# Fitting a nanobody to a DUF2288 protein surface

The site on this DUF2288 domain-containing protein from Gammaproteobacteria mixes aromatic and aliphatic side chains with charged ones. A binder must displace water from the nonpolar surface while leaving polar groups either solvated or suitably paired.

Target sequence: MSDANNELRMMLNTETGKISWQELQKHFARGVVILVEDKLDLVNVAVEFIKDNKQQVEEWLSHGVVAMVSNEQAKIWVSENPVLWSVVAAPWVLVQKQKH

Starting nanobody: QVQLVESGGGLVQAGGSLRLSCAASGLTYENLAHGWFRQAPGKEREFVAAIFSDGFTIYADSVKGRFTISRDNSKNTQYLQMNSLKPEDTAVYYCAAVEVSPDTKKDLDLYWGQGTQVTVSS

Here is the predicted structure of the unmutated complex.
């Protein structure tokens, strides 16, 4: 990882937070919420979004490990009202389920 | 060219009802969602409700049970029925629409109306 990537990663780690579904709804309504699968590092994914690494992002999307949140997933979250990990990579809001 | 035109705002007494309408034109590709946001003086714009193309709806907790969003596809119009209005609901209400960008077919475009004032007096 380059020195520039390490600095970006460190900044994003400090900006990683939690978001409730109640707060996430407005972003979901705008179509900008991305679900990151559990096996990926949320901050690493955010780095590639901020860098506009279209090739890497398209590969993740094609394999389904990063995806726009579907209405079916959102219906589950309306019922569960979860709190998720979140990182902003404008205009996107990247989220990941908390592990147990 | 996408245009969203709100109507139905006004002055109403607390406990009353209003129905807002949002007529859309110029949506040319896949429309994903319609919604309402509101902004009171000195506050940030806040989410109110959204309806998706499959009929799924979501509501802010502050309006759940009092407001109902619906749409009439034959008229390209969506509605916000607001019941049991409170002074706290006083705001400019903006309709919004999200569609897949016709230029790229991958990006999302977000469109806003000009807003309609709702004032709820005690």
């Amino acid at each position: 990882m380059s020195d520039a990537n390490n600095e970006l990663r460190m900044m994003l780690n400090t900006e990683t937070g939690k978001i409730s579904w109640q707060e996430l709804q407005k972003h979901f309504a705008r179509g900008v919420v991305i679900l990151v699968e559990d096996k990926l590092d949320l901050v690493n994914v955010a780095v590639e979004f901020i860098k506009d690494n279209k090739q890497q992002v398209e590969e993740w999307l094609s394999h389904g490990v990063v995806a726009m949140v579907s209405n079916e997933q959102a219906k589950i979250w309306v019922s569960e009202n979860p709190v998720l990990w979140s990182v902003v990579a404008a205009p996107w809001v990247l989220v990941q389920k908390q592990k147990h | 060219q996408v245009q969203l035109v709100e109507s139905g705002g006004g002055l109403v007494q607390a406990g009353g009802s209003l129905r807002l309408s949002c007529a859309a034109s110029g949506l040319t590709y896949e429309n994903l969602a319609h919604g309402w946001f509101r902004q009171a003086p000195g506050k940030e714009r806040e989410f109110v409700a959204a309806i998706f193309s499959d009929g799924f709806t979501i509501y802010a907790d502050s309006v759940k049970g009092r407001f109902t969003i619906s749409r009439d596809n034959s008229k390209n119009t969506q509605y916000l029925q607001m019941n049991s209005l409170k002074p706290e609901d006083t705001a400019v209400y903006y309709c919004a629409a999200v569609e897949v960008s016709p230029d790229t077919k991958k990006d999302l475009d977000l469109y806003w109306g000009q807003g309609t004032q709702v004032t709820v007096s005690s």

All structures and binding effects described here were computed, not measured. Each round edited the template, meaning the best design so far. Residues are numbered sequentially along each chain, without an antibody numbering scheme.

## Round 1

Phe56→Trp + Val100→Arg, in CDR2 and CDR3 respectively, was predicted to improve binding and gave the new template. Like phenylalanine, the broader indole lay against target Phe28, Asn71, Ala74, Lys75 and Val78. Valine had lacked a steady partner, whereas Arg100 reached target Phe28 and hydrogen-bonded to the Val69 backbone. The pose also shifted, costing binder Tyr59 its backbone hydrogen bond to target Gln25. Neither edit could be credited separately.

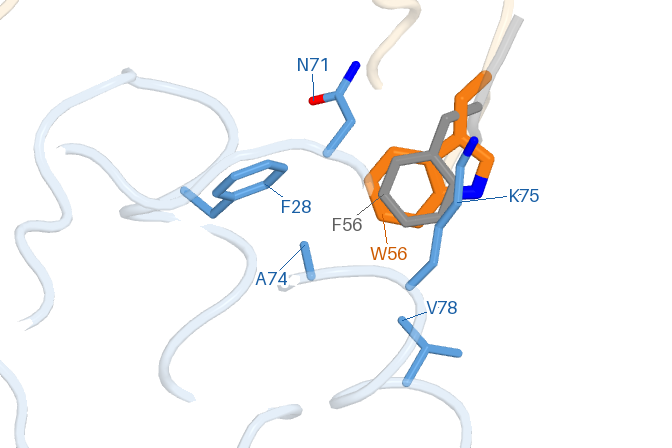
Phe56→Trp, with the old side chain gray, the new one orange, and target Phe28, Asn71, Ala74, Lys75 and Val78 blue. Here and below, any dashes link polar atoms that lie close in one sampled model; only those that persist from model to model count as bonds in the text.

## Round 2

Trp56→Gln + Lys105→Leu gave a far poorer predicted binder, with no reliable pose. In the template, Lys105 in CDR3 only grazed target Trp92, so losing the well-packed indole was the likelier cause.

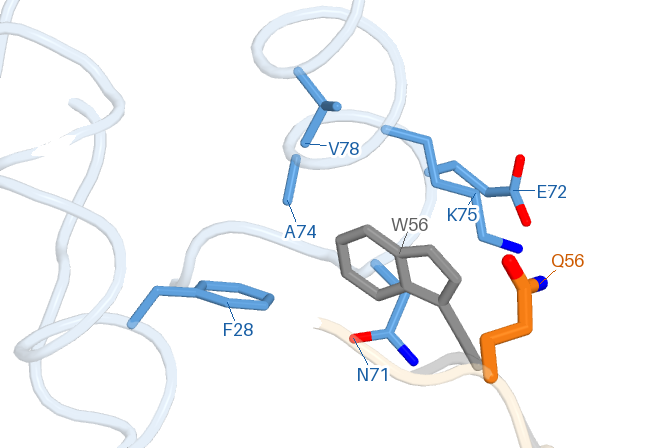
Trp56→Gln laid onto the template's pose, near target Phe28, Asn71, Lys75 and Val78.

## Round 3

The calculation strongly disfavored Phe52→Ile + Ser101→Leu and found no convincing complex. Phe52 in CDR2 had rested on target Phe28, Ala29 and Asn71, while Ser101 in CDR3 merely brushed target Met68. Branched isoleucine may have been a poor substitute for the flat ring.

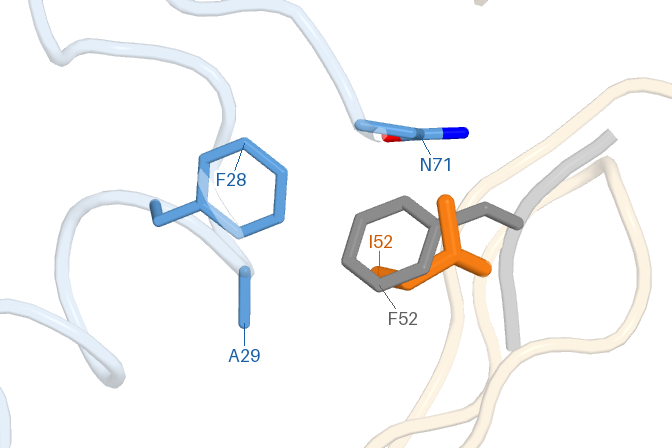
Phe52→Ile beside target Phe28, Ala29 and Asn71.

## Round 4

Ile58→Pro + Asp103→Thr was predicted to impair binding severely, leaving the pose uncertain. Ile58 in CDR2 had contacted target Trp21, and Asp103 in CDR3 had no regular partner. Proline, which restricts the backbone and lacks an amide hydrogen, may have distorted CDR2.

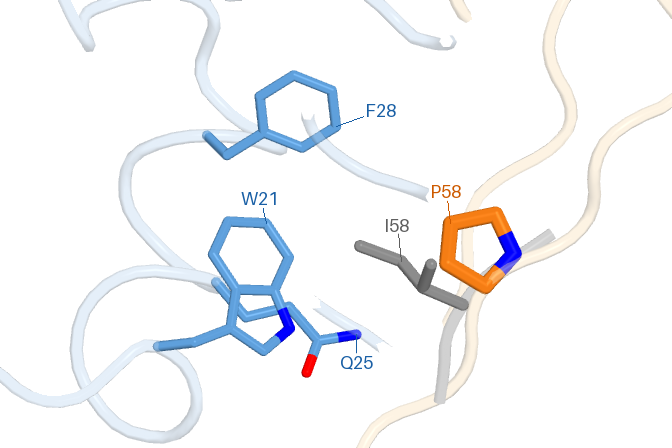
Ile58→Pro near target Trp21, Gln25 and Phe28.

## Round 5

Thr104→Asn + Lys106→Leu, both in CDR3, made a better predicted binder, and both edits were carried forward. Position 104 had no steady target contact before or after. Lys106 had none either, but leucine settled against target Phe49, Leu61, Met68 and Trp92. Covering this nonpolar patch, where burying a charge would be costly, plausibly explained the gain, although the leucine was not tested alone.

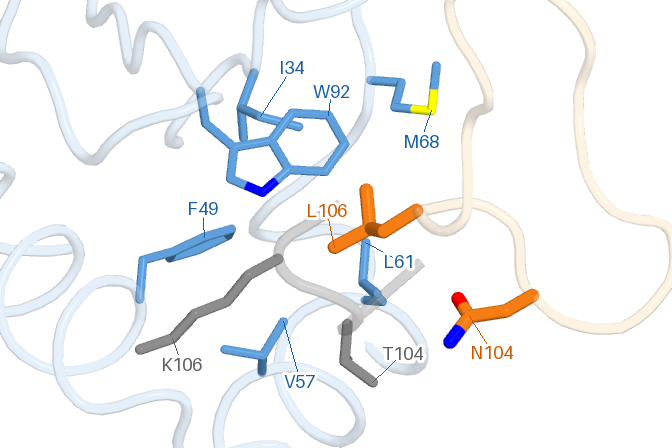
Thr104→Asn + Lys106→Leu, with the old binder laid onto the new pose, shown with target Phe49, Leu61, Met68 and Trp92.

## Round 6

Asp54→Trp + Lys105→Ile was heavily disfavored by the calculation, and the variant could not be placed reliably. Asp54 in CDR2 had formed a hydrogen bond to target Asn71 and a salt bridge to Lys75, despite the like charge of nearby Glu72. Binder Lys105 had only skimmed target Met68, so trading the paired carboxylate for a bulky ring probably mattered more.

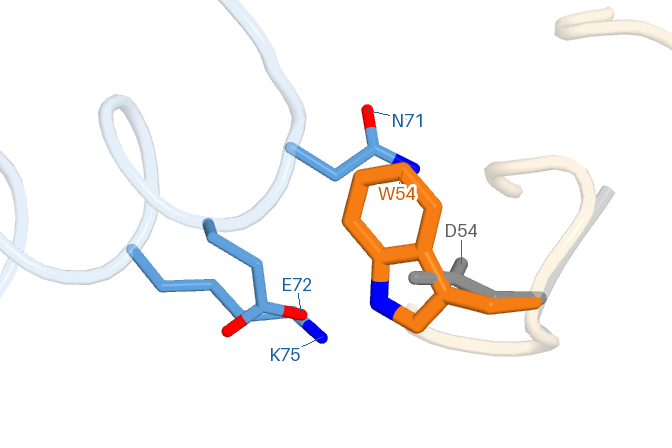
Asp54→Trp laid onto the template's pose, beside target Asn71, Glu72 and Lys75.

## Round 7

Ile58→Val + Leu108→Glu yielded a poorer predicted binder. Position 58 exchanged target Trp21 for Gln25. In CDR3, Leu108 had covered target Gly31, Met68 and Trp92, whereas glutamate scarcely reached Arg30, Val32 and Trp92. Nonpolar packing was lost with no salt bridge in return, a plausible cause, though the valine may have contributed.

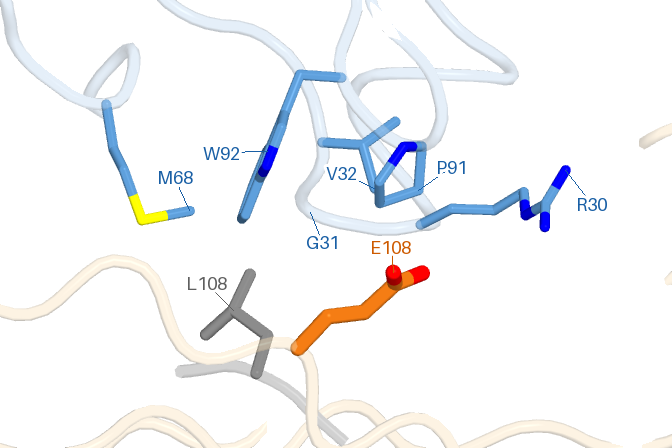
Leu108→Glu near target Arg30, Gly31, Val32, Met68 and Trp92.

## Round 8

For Val98→Trp + Leu106→Val, both in CDR3, the prediction was greatly impaired binding with no dependable pose. Val98 had leaned on target Arg30, and Leu106 on the target's Phe49, Leu61, Met68 and Trp92. Crowding at the first position, reduced reach at the second, or both could have been responsible.

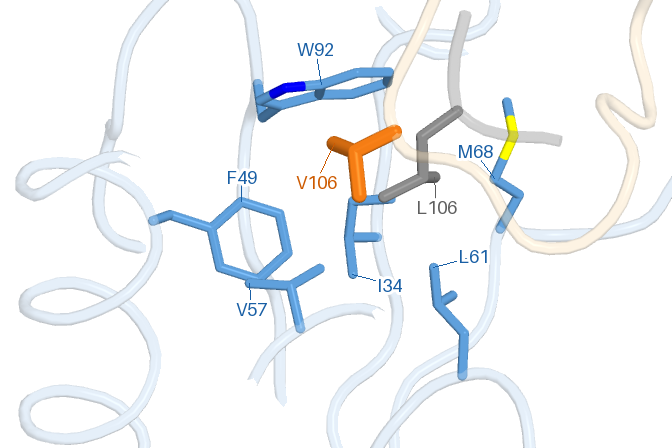
Leu106→Val facing target Phe49, Leu61, Met68 and Trp92.

## Round 9

Ala33→Trp, in CDR1, produced a much poorer predicted binder. Alanine had made glancing contact with target Ala29, and with tryptophan no credible complex emerged. This single edit suggested that the position had too little room for an indole.

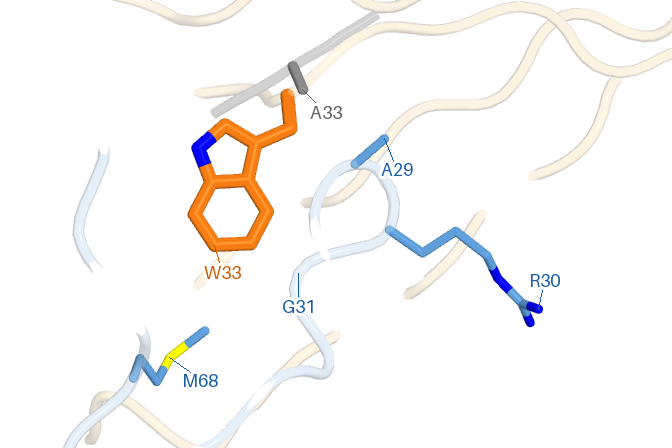
Ala33→Trp near target Ala29, Arg30, Gly31 and Met68.

## Round 10

Lys105→Tyr left predicted binding about the same, and the template was kept. The ring packed against target Met68, which lysine had only brushed, but the closer contact brought no evident benefit.

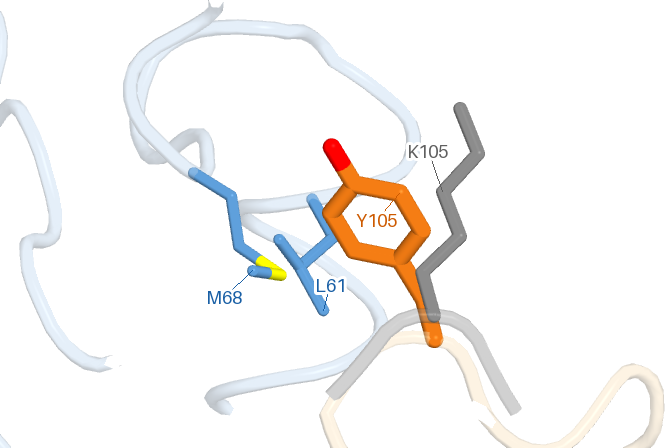
Lys105→Tyr beside target Leu61 and Met68.

## Round 11

Leu110→Glu, in CDR3, was favored by the calculation and entered the template. Leucine had simply rested against target Arg30, whereas glutamate formed a salt bridge with it. The gain belonged to this edit alone and probably came from giving the positive guanidinium group a negative partner.

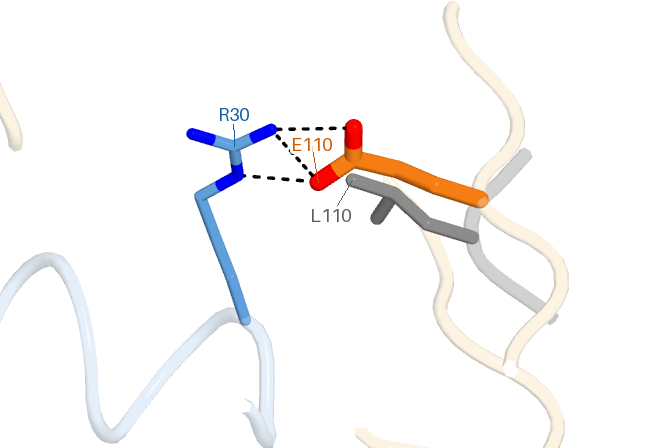
Leu110→Glu opposite target Arg30.

## Round 12

Asp107→Ser, in CDR3, was predicted to be neutral and was not retained. Aspartate had no lasting target contact and serine only grazed target Trp92, consistent with a position at the interface's margin.

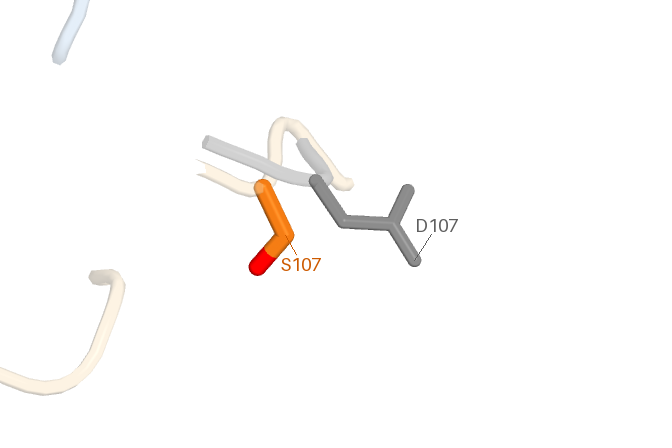
Asp107→Ser, with no target residue close enough to draw.

## Round 13

Leu108→Trp gave a comparable predicted binder, so leucine stayed. In this template leucine contacted target Trp92, and the indole extended that packing to Val32 and Pro91. The contacts did not explain why wider coverage earned nothing.

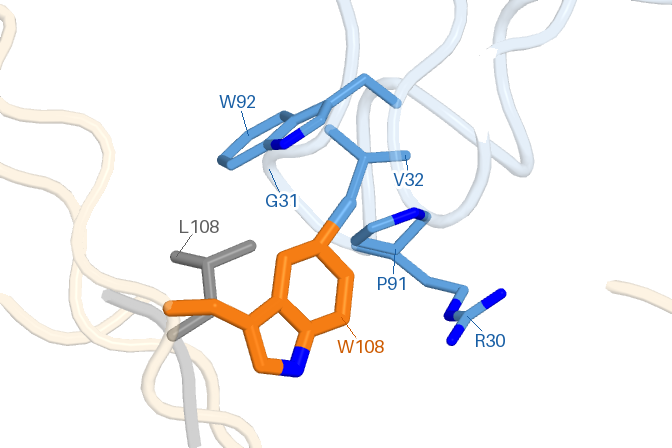
Leu108→Trp beside target Val32, Pro91 and Trp92.

## Round 14

The calculation was indifferent to Ser101→Arg, and the template stood. Neither side chain engaged the target steadily. Elsewhere, binder Leu106 picked up a contact with target Ile34, to no apparent effect.

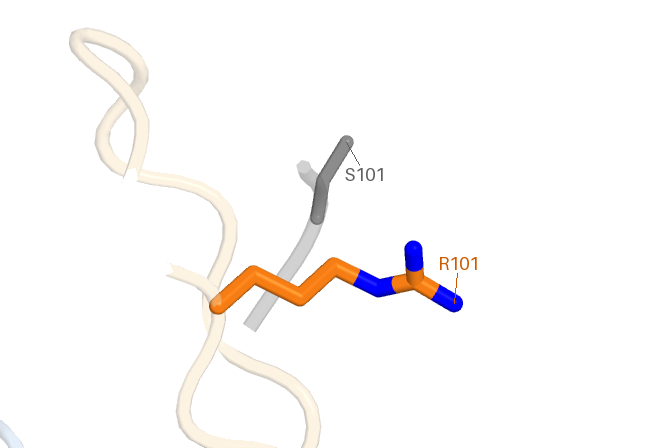
Ser101→Arg, with the old binder laid onto the new pose and no target residue near enough to draw.

## Round 15

Phe52→Tyr + Glu110→Asp was predicted to impair binding sharply. Tyrosine kept contact with target Phe28 and Asn71 but lost Ala29, while aspartate preserved the salt bridge to target Arg30. The added hydroxyl may have fitted poorly, or the shorter acid may have paired less well, but such modest contact changes did not fully explain so large a loss.

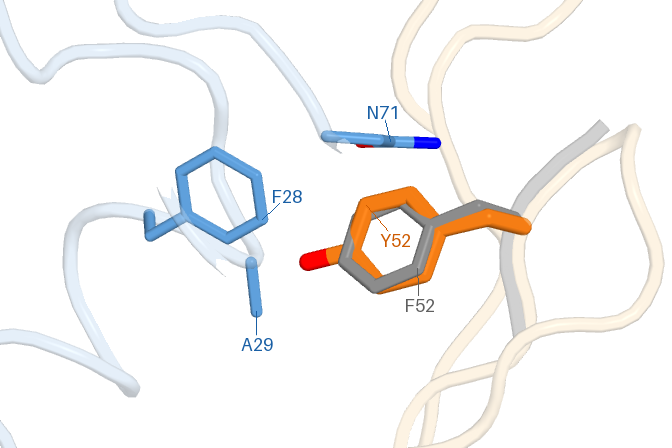
Phe52→Tyr near target Phe28, Ala29 and Asn71.

## Round 16

Ile58→Leu made little difference to predicted binding and was set aside. Leucine kept the contact with target Trp21 and added Phe28. Binder Glu110 gained packing against target Arg30, but binder Asp54 lost its salt bridge to target Lys75, so the changes may have cancelled.

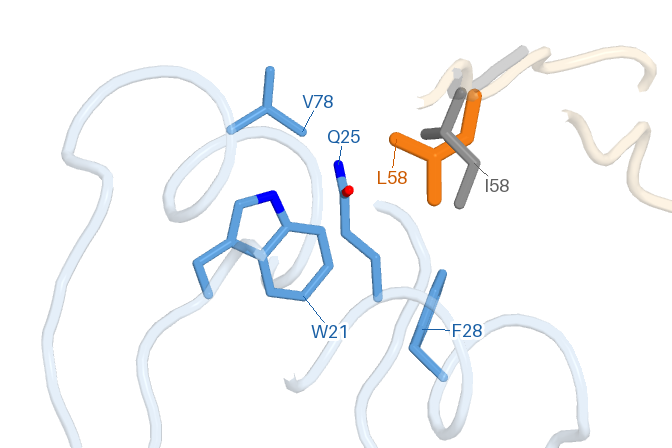
Ile58→Leu among target Trp21, Gln25, Phe28 and Val78.

## Round 17

Leu108→His was neither favored nor disfavored by the calculation, leaving the template unchanged. Histidine retained leucine's contact with target Trp92, added Val32 and hydrogen-bonded to the Arg30 backbone. The new bond may only have repaid the cost of stripping water from a polar ring.

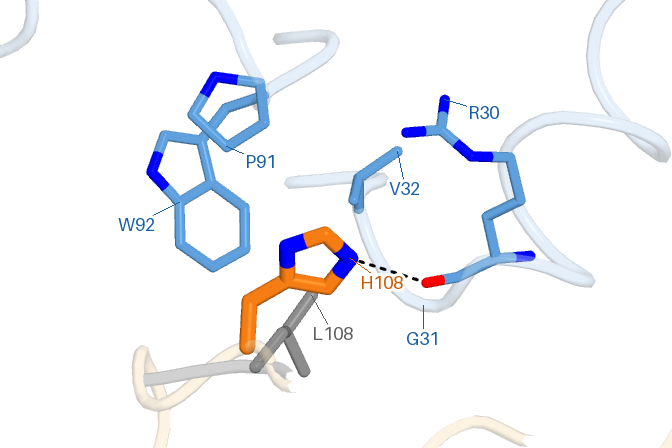
Leu108→His beside target Arg30, Val32 and Trp92.

## Round 18

Ala33→Lys + Leu108→Trp resulted in a poorer predicted binder. Where alanine had brushed target Ala29, lysine pressed on Gly31. Tryptophan kept target Trp92 and added Val32, Pro91 and a hydrogen bond to the Arg30 backbone. Because Leu108→Trp alone had been neutral, lysine was the probable liability, again suggesting limited room at binder position 33.

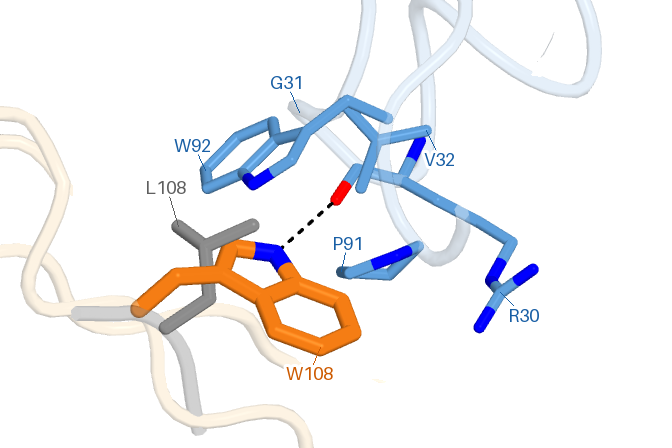
Leu108→Trp near target Arg30, Val32, Pro91 and Trp92.

## What the target asks of a binder

The best design was the template from round 11, a far better predicted binder than the start, with a confidently modelled interface. It carried Phe56→Trp + Val100→Arg + Thr104→Asn + Lys106→Leu + Leu110→Glu.

Final sequence: QVQLVESGGGLVQAGGSLRLSCAASGLTYENLAHGWFRQAPGKEREFVAAIFSDGWTIYADSVKGRFTISRDNSKNTQYLQMNSLKPEDTAVYYCAAVERSPDNKLDLDEYWGQGTQVTVSS

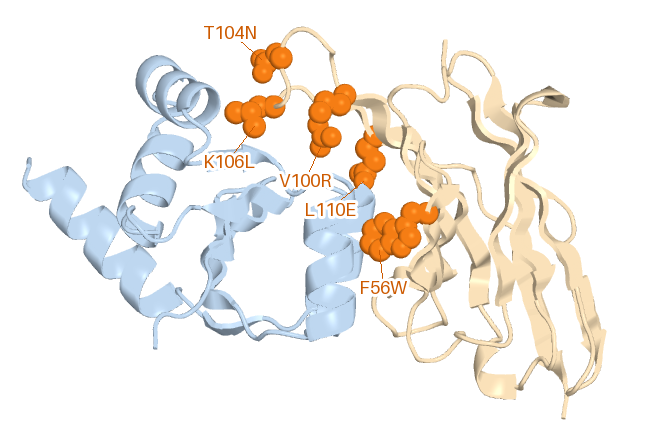
The final complex, with the target pale blue, the binder pale orange and side chains differing from the start as orange spheres.

In CDR2, the predictions favored aromatic Phe52 and Trp56 around target Phe28, with Asp54 paired to target Asn71 and Lys75 and an aliphatic residue at 58 against target Trp21. In CDR3, they favored Leu106 on the target's Leu61, Met68 and Trp92 patch, and Glu110 opposite target Arg30. Binder Arg100 ended up hydrogen-bonded to the target's Gly31 backbone. Only the Glu110 gain was isolated; the others came from paired edits. The binder's unedited framework also contributed, with Phe37 on target Arg30 and Phe47 on target Gln25, Lys26 and Ala29.

The predictions argued against enlarging binder Ala33. On the less direct evidence of paired edits, they also disfavored isoleucine or tyrosine at 52, tryptophan at 54 or 98, glutamine at 56, proline at 58, valine at 106 and glutamate at 108. Extra contacts at 105 and 108 were tolerated but brought no predicted gain.